How can a small helical protein grip a surface that is partly oily and partly charged? The target, a bacterial DUF4253 domain-containing protein, offers aromatic rings flanked by acidic residues on one side and lysines on the other. A binder has to cover the rings while finding partners for the polar groups it pulls away from water.

Target sequence: MKVPTKNPYEVLGYFGMGGYNDCPLPAEQIAVAKYWYEKHGAVPAVITYDEIEFYVEKPVQTFEEAKKLAVEHYAFCYDIVDQCYGTFEKLADGLYKNIQWYFWWD

Starting binder, an 83-residue minibinder that meets the target with two helices: NEKIRRLKHRIKKKKRMILILINDIKNLEKELEKLIEEAESADEDSKEAIKEAMQFIEEKIGDLKEAIEDLEELIEELEEELN

Here is the predicted structure of the unmutated complex.
Amino acid sequence: MKVPTKNPYEVLGYFGMGGYNDCPLPAEQIAVAKYWYEKHGAVPAVITYDEIEFYVEKPVQTFEEAKKLAVEHYAFCYDIVDQCYGTFEKLADGLYKNIQWYFWWD
Amino acid sequence: NEKIRRLKHRIKKKKRMILILINDIKNLEKELEKLIEEAESADEDSKEAIKEAMQFIEEKIGDLKEAIEDLEELIEELEEELN
Repeated sequence: MKVPTKNPYEVLGYFGMGGYNDCPLPAEQIAVAKYWYEKHGAVPAVITYDEIEFYVEKPVQTFEEAKKLAVEHYAFCYDIVDQCYGTFEKLADGLYKNIQWYFWWD
Repeated sequence: NEKIRRLKHRIKKKKRMILILINDIKNLEKELEKLIEEAESADEDSKEAIKEAMQFIEEKIGDLKEAIEDLEELIEELEEELN
């Protein structure tokens, strides 16, 4: 899908997902995605009704950074820990040097 | 009915999450391969530090395998609810 924007994170405003279960509202999604784009070069690559995948240009390079990122991911999407990875440390293990991030809201 | 559809959807997403975890493990295995090659040309002090880094990566691979096992158990429980 092609969108008329120079800022990759703004694509989330065109899909209208969010405001459903614990999924953030589109404006909140854009604010978080802008923060991650500036910090990690993370861009939304796949968006569905209840999922977002990011491609990450600058993945975290240390486990300490991965743990901090895992807290941010949990705040954005509780289900990725509570229903998927199981613990913050396991999520951090998955984030360590990883160029892909996955989110799903149940 | 709606409850059956929701259960099937959860099963589908947990199975997808298993595939994501497998890919996470593959990323860590690539890091492990880089460390193995680095160790082959390292002096003895560097080789010992690299081996510690390899053990660290192996622990993380183990953690992710545990997450897969936990998801497999949850999927089995959900499939029993469908029956």

All structures and binding effects here are computed rather than measured, and they may be mistaken. Every swap is in the binder, and target residues are marked as such. Each design is built from and compared with the working design, the best one so far.

What happens with R16->Y and E31->D, both in the first helix? They are expected to reduce affinity sharply. R16 forms salt bridges with target E51 and E53 and rests on target Y102, while E31 pairs with target K97. Tyrosine lacks the charge and aspartate has less reach, but the variant cannot be placed reliably, so either explanation is tentative.

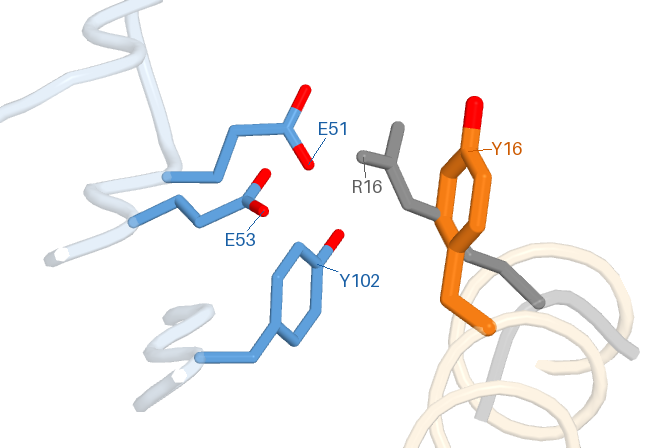
R16->Y beside target E51, E53 and Y102, with the old side chain gray, the new one orange and target residues blue. Each close-up shows one of several predicted models, with close polar atoms joined by dashes; some don't hold up in repeat predictions, and the text doesn't count them.

How do I57->T and L71->F fare in the second helix? A large reduction in affinity is expected. The smaller T57 gives up contact with target Y96, while F71 still lies against target C84. Binder R10 also loses its salt bridge to target D106, so the disturbance may spread beyond the swapped positions.

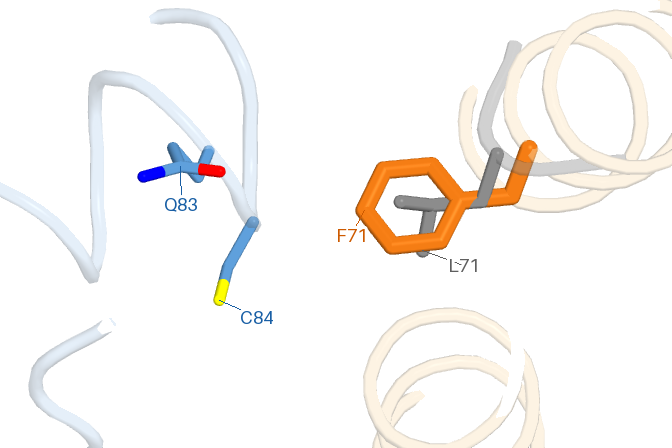
L71->F near target Q83 and C84.

What about R10->T with I20->E? Expected affinity falls steeply. T10 only grazes target D106, arginine's former charge partner. E20 keeps isoleucine's contact with target Y102 and adds a hydrogen bond to target Q100, but sits close to target E53. Both swaps make the binder more negative beside acidic residues, a plausible cause.

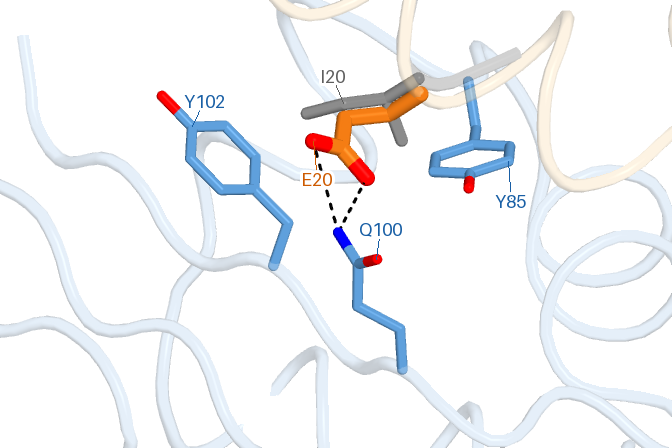
I20->E with target Y85, Q100 and Y102.

Where do K13->L and E66->N lead? This design is expected to reduce affinity greatly. K13 pairs with target D50 and E51, and E66 with target K90. Neutral side chains cannot make those salt bridges, though no dependable bound structure emerges to show which loss matters.

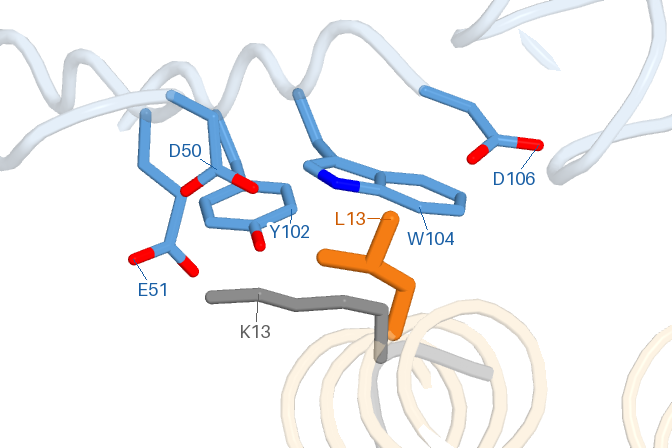
K13->L laid onto the earlier design's pose, near target D50, E51, W104 and D106.

What follows from L21->E, N23->L, D24->P and K60->P? Together they are expected to reduce affinity severely, and the binding position becomes uncertain. L21 covers target Y85, N23 and D24 supply hydrogen bonds, and K60 pairs with target D93. Besides changing all of these, the design puts a proline in each helix, which may disrupt the fold.

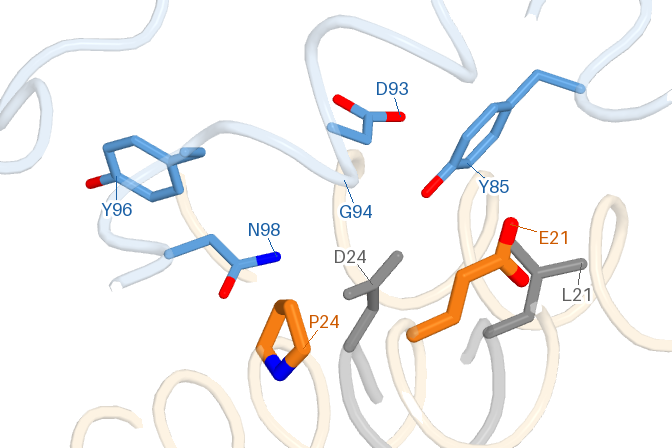
D24->P and L21->E around target Y85, G94 and N98.

How does the binder respond to E31->Q and L71->H? Affinity is expected to stay about the same. Q31 still touches target K97 without the salt bridge, and H71 adds a hydrogen bond to the backbone of target C84. The changes may be minor, or may offset each other.

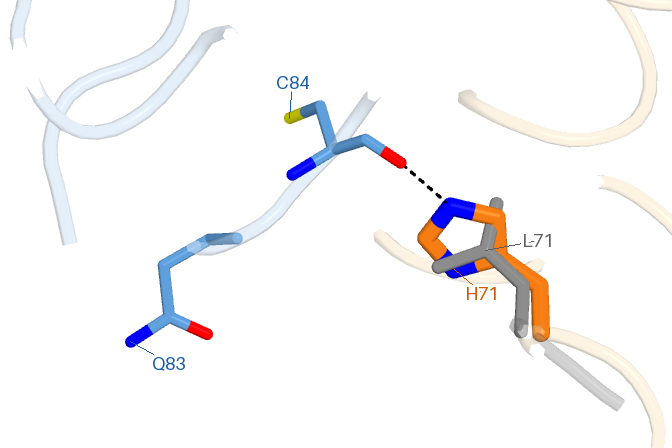
L71->H beside target Q83 and C84.

What do M17->V and D24->Y bring? The expectation is a large reduction in affinity. Methionine spans target I80, C84, Y85 and Y102, whereas the short, branched valine misses I80 and Y85. Y24 trades hydrogen bonds to target Y85 and N98 for one to the backbone of target Y96. Binder L28 and L64 also lose aromatic partners, suggesting poorer central packing.

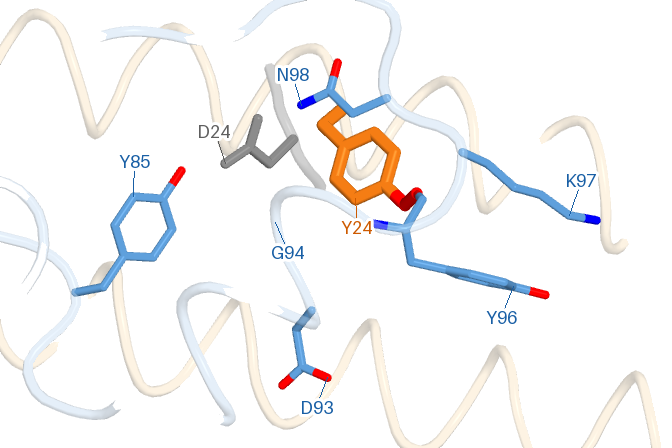
D24->Y among target Y85, G94, Y96 and N98.

And D24->Q with E37->K? This pair is expected to enhance affinity and becomes the working design. In place of aspartate's bonds to target Y85 and N98, the longer, neutral Q24 hydrogen bonds to the backbone of target D93 and Y96. Position 37 has no lasting target contact before or after. That makes Q24 the likelier contributor, although the swaps are not tested separately.

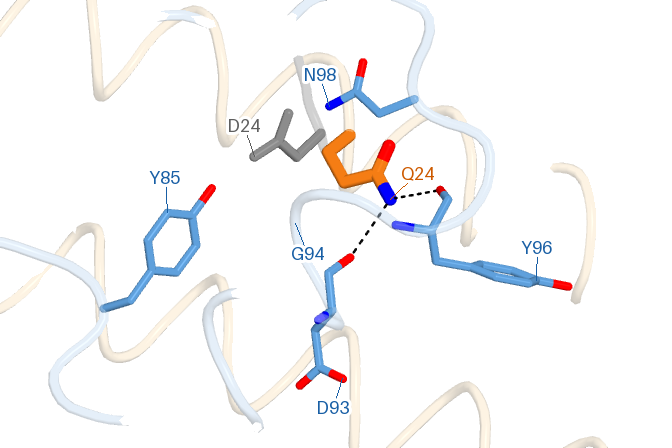
D24->Q with target Y85, D93, G94, Y96 and N98.

What comes of K14->R, F56->Q, K60->M and A67->V? They are expected to enhance affinity, and all four enter the working design. R14 keeps the contacts lysine has by now with target Q83, W104 and D106. Q56 largely lets go of target F63. M60 gives up target F63 and the salt bridge to target D93, but lies against both D93 and Y96. V67 adds target K90 to alanine's contacts with target C84 and Y85. Fuller nonpolar packing may explain the gain, but no single swap can be credited.

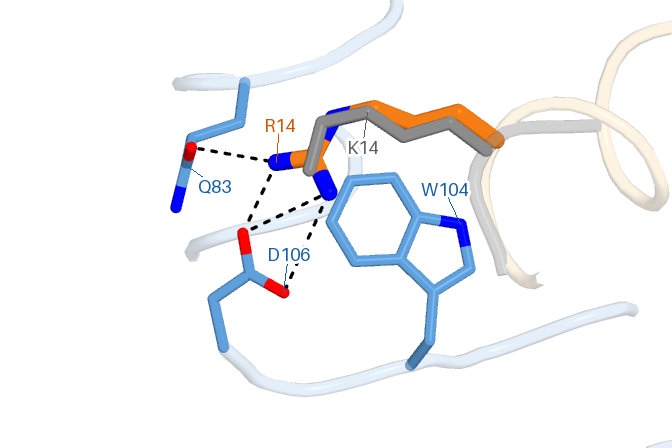
K14->R beside target Q83, W104 and D106.

What is the effect of E31->Q and M60->S? Little change in affinity is expected. Q31 replaces the salt bridge to target K97 with a hydrogen bond. S60 leaves target Y96, but touches target F63 and hydrogen bonds to target D93. These polar contacts may make up for what is lost.

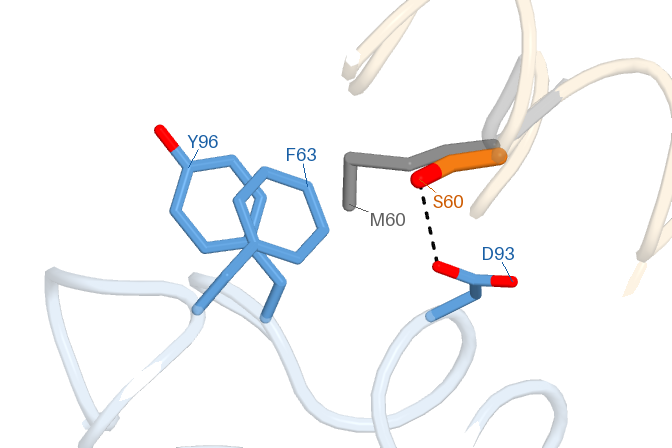
M60->S near target F63, D93 and Y96.

How do H9->I, N23->Y, Q24->T and L71->H work together? They are expected to reduce affinity. I9 cannot keep histidine's hydrogen bond to target D50. The shorter T24 bonds to target N98 instead of the backbone of target D93 and Y96. Y23 makes no steady contact and H71 behaves as before, so positions 9 and 24 are the likelier causes.

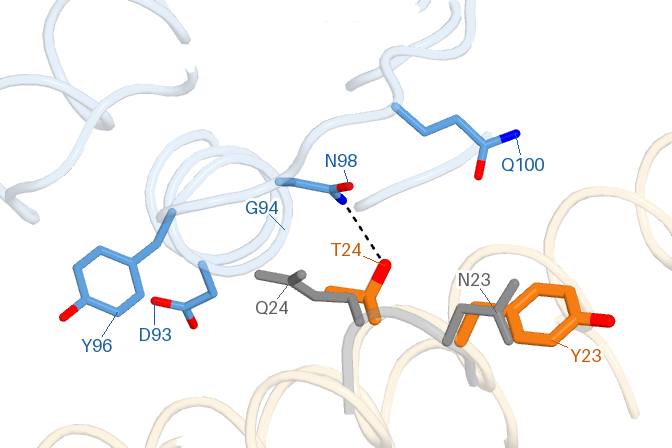
Q24->T and N23->Y with target D93, Y96, N98 and Q100.

What if the swaps are R14->Y and L28->W? Affinity is expected to drop sharply. Y14 retains target Q83 and W104 but loses the salt bridge to target D106, as does binder K13. W28 keeps target Y96 and adds target D93. The lost charge pairing may be responsible, though tryptophan's bulk could contribute.

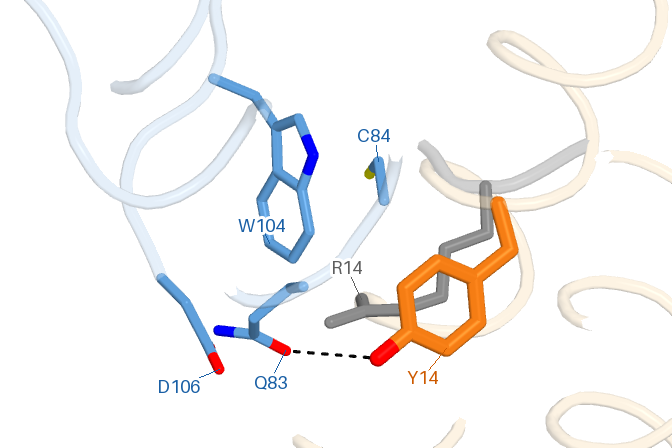
R14->Y among target Q83, C84, W104 and D106.

How do H9->L, R10->L, E31->R and L74->E turn out? The set is expected to reduce affinity. The leucines remove a hydrogen bond to target D50 and a salt bridge to target D106. R31 puts a positive charge beside target K97, probably turning attraction into repulsion, while E74 merely brushes target Q83.

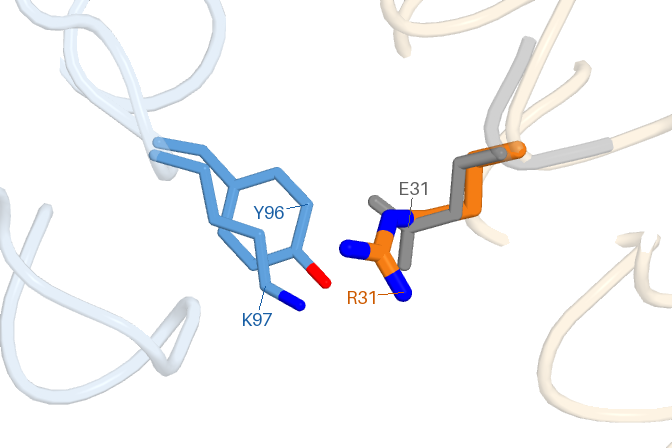
E31->R next to target Y96 and K97.

What results from K13->Q, D63->S, V67->E and L71->I? A large loss of affinity is expected. Q13 hydrogen bonds to target D50 and E51, but lacks lysine's salt bridges to target D50 and D106. S63 bonds to target D93, E67 pairs with target K90, and I71 stays on target C84. Those gains seem insufficient to cover the lost positive charge, or the cost of placing glutamate against target C84 and Y85.

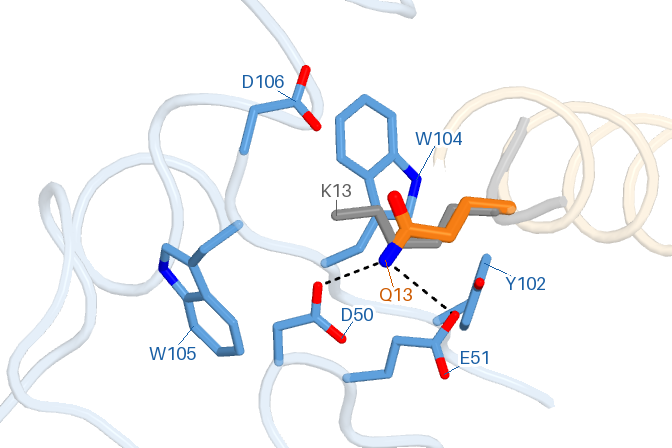
K13->Q with target D50, E51, W104, W105 and D106.

What about K13->I, M17->L, E31->Y and L71->I? These are expected to reduce affinity. I13 lies against target E51 and W104 without lysine's polar bonds, and Y31 touches target K97 without a salt bridge. L17 misses target I80, and I71 nearly leaves target C84. Target I80 also drops out in designs that fare well, so the missing charges seem a better explanation.

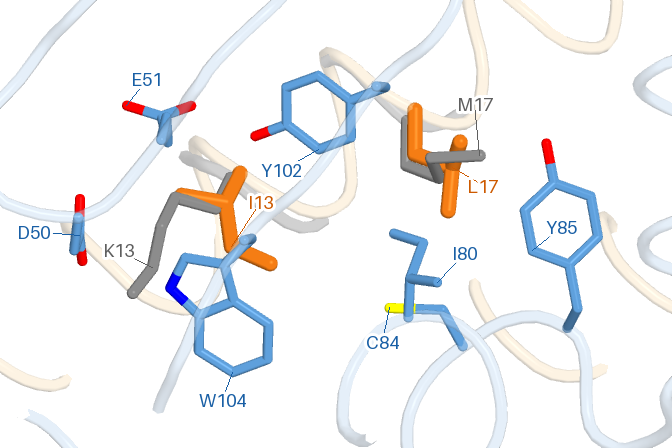
K13->I and M17->L near target D50, E51, I80, Y102 and W104.

Where do E66->L and L74->S leave the binder? Expected affinity is essentially unchanged. L66 gives up the salt bridge to target K90 and scarcely touches it, while position 74 stays clear of the target. That bridge therefore appears dispensable.

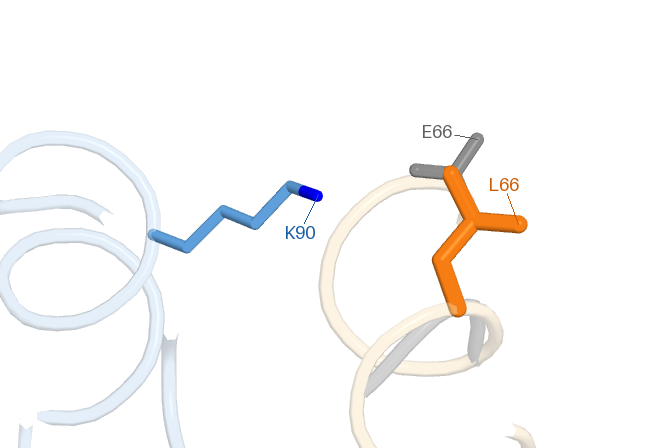
E66->L beside target K90.

How does R14->D combine with V67->Y? The pair is expected to reduce affinity greatly. D14 loses arginine's hold on target Q83, W104 and D106, plausibly because D106 repels it. Y67 leaves target K90 but hydrogen bonds to the backbone of target C84. Binder K13 also loses its salt bridge to target D50.

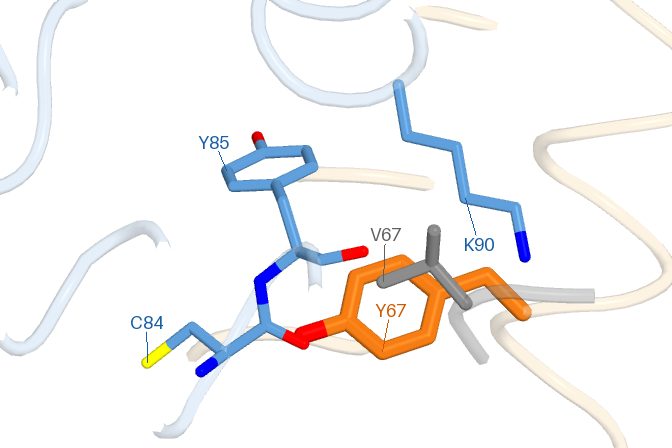
V67->Y with target C84, Y85 and K90.

What do D63->Y and E66->R do? They are expected to reduce affinity steeply, and no trustworthy complex is obtained. Both original acids lie by target K90. Since leucine is tolerated at 66, losing that bridge alone is an unlikely cause. Repulsion from arginine or crowding by tyrosine is more plausible.

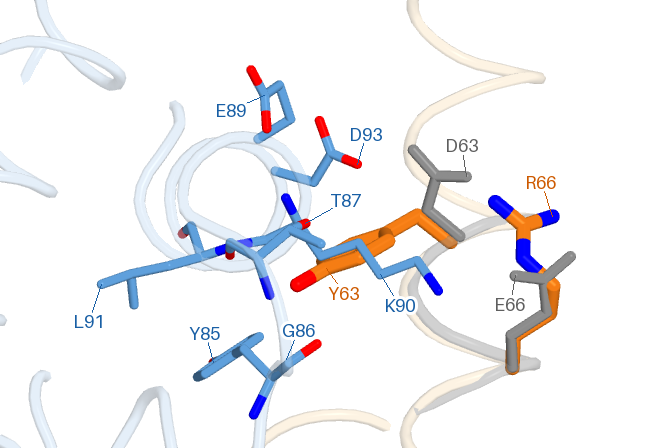
D63->Y and E66->R laid onto the earlier design's pose, near target E89, K90 and D93.

What happens with R14->Y, M17->L, I20->L and E31->W? Again, a large reduction in affinity is expected. Y14 keeps only target W104, and binder K13 once more loses target D106. L17 misses target I80, L20 stays on target Y102, and W31 touches target K97 without pairing charges. The recurring loss at D106 points toward position 14, without isolating it.

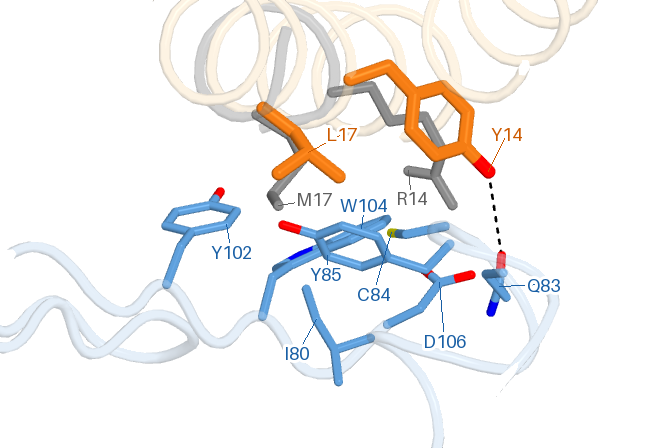
M17->L and R14->Y among target I80, Q83, Y102, W104 and D106.

The best design overall carries K14->R, D24->Q, E37->K, F56->Q, K60->M and A67->V. It is expected to enhance affinity greatly over the start, and its interface is predicted with confidence.

Final binder: NEKIRRLKHRIKKRKRMILILINQIKNLEKELEKLIKEAESADEDSKEAIKEAMQQIEEMIGDLKEVIEDLEELIEELEEELN

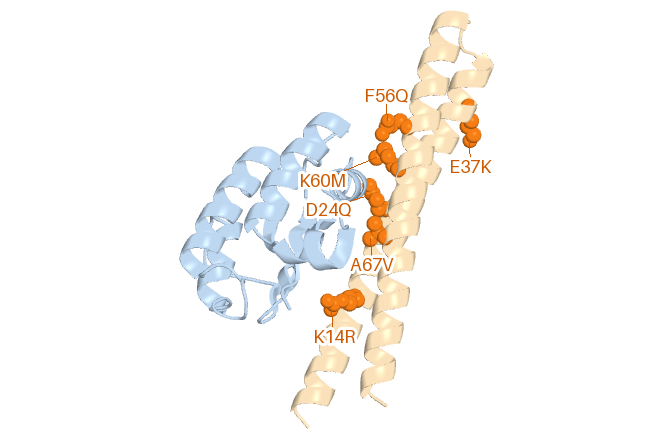
The final complex, with the target pale blue, the binder pale orange and side chains that differ from the start as orange spheres.

What does this target want from a binder? The predictions favor positive side chains at binder positions 10, 13, 14 and 16, facing target D50, E51, E53 and D106, with H9 adding a hydrogen bond. In the middle they favor nonpolar M17, I20, L21 and V67 over target C84, Y85 and Y102, and Q24 reaching the backbone of target D93 and Y96. Because swaps always come in groups, these preferences are inferences.

There is more freedom elsewhere: glutamate or glutamine at 31, methionine or serine at 60, glutamate or leucine at 66, and leucine or histidine at 71. The predictions argue against stripping positive charge from the stretch facing the acidic patch, adding acids near it, placing arginine beside target K90 or K97, and putting proline in either helix.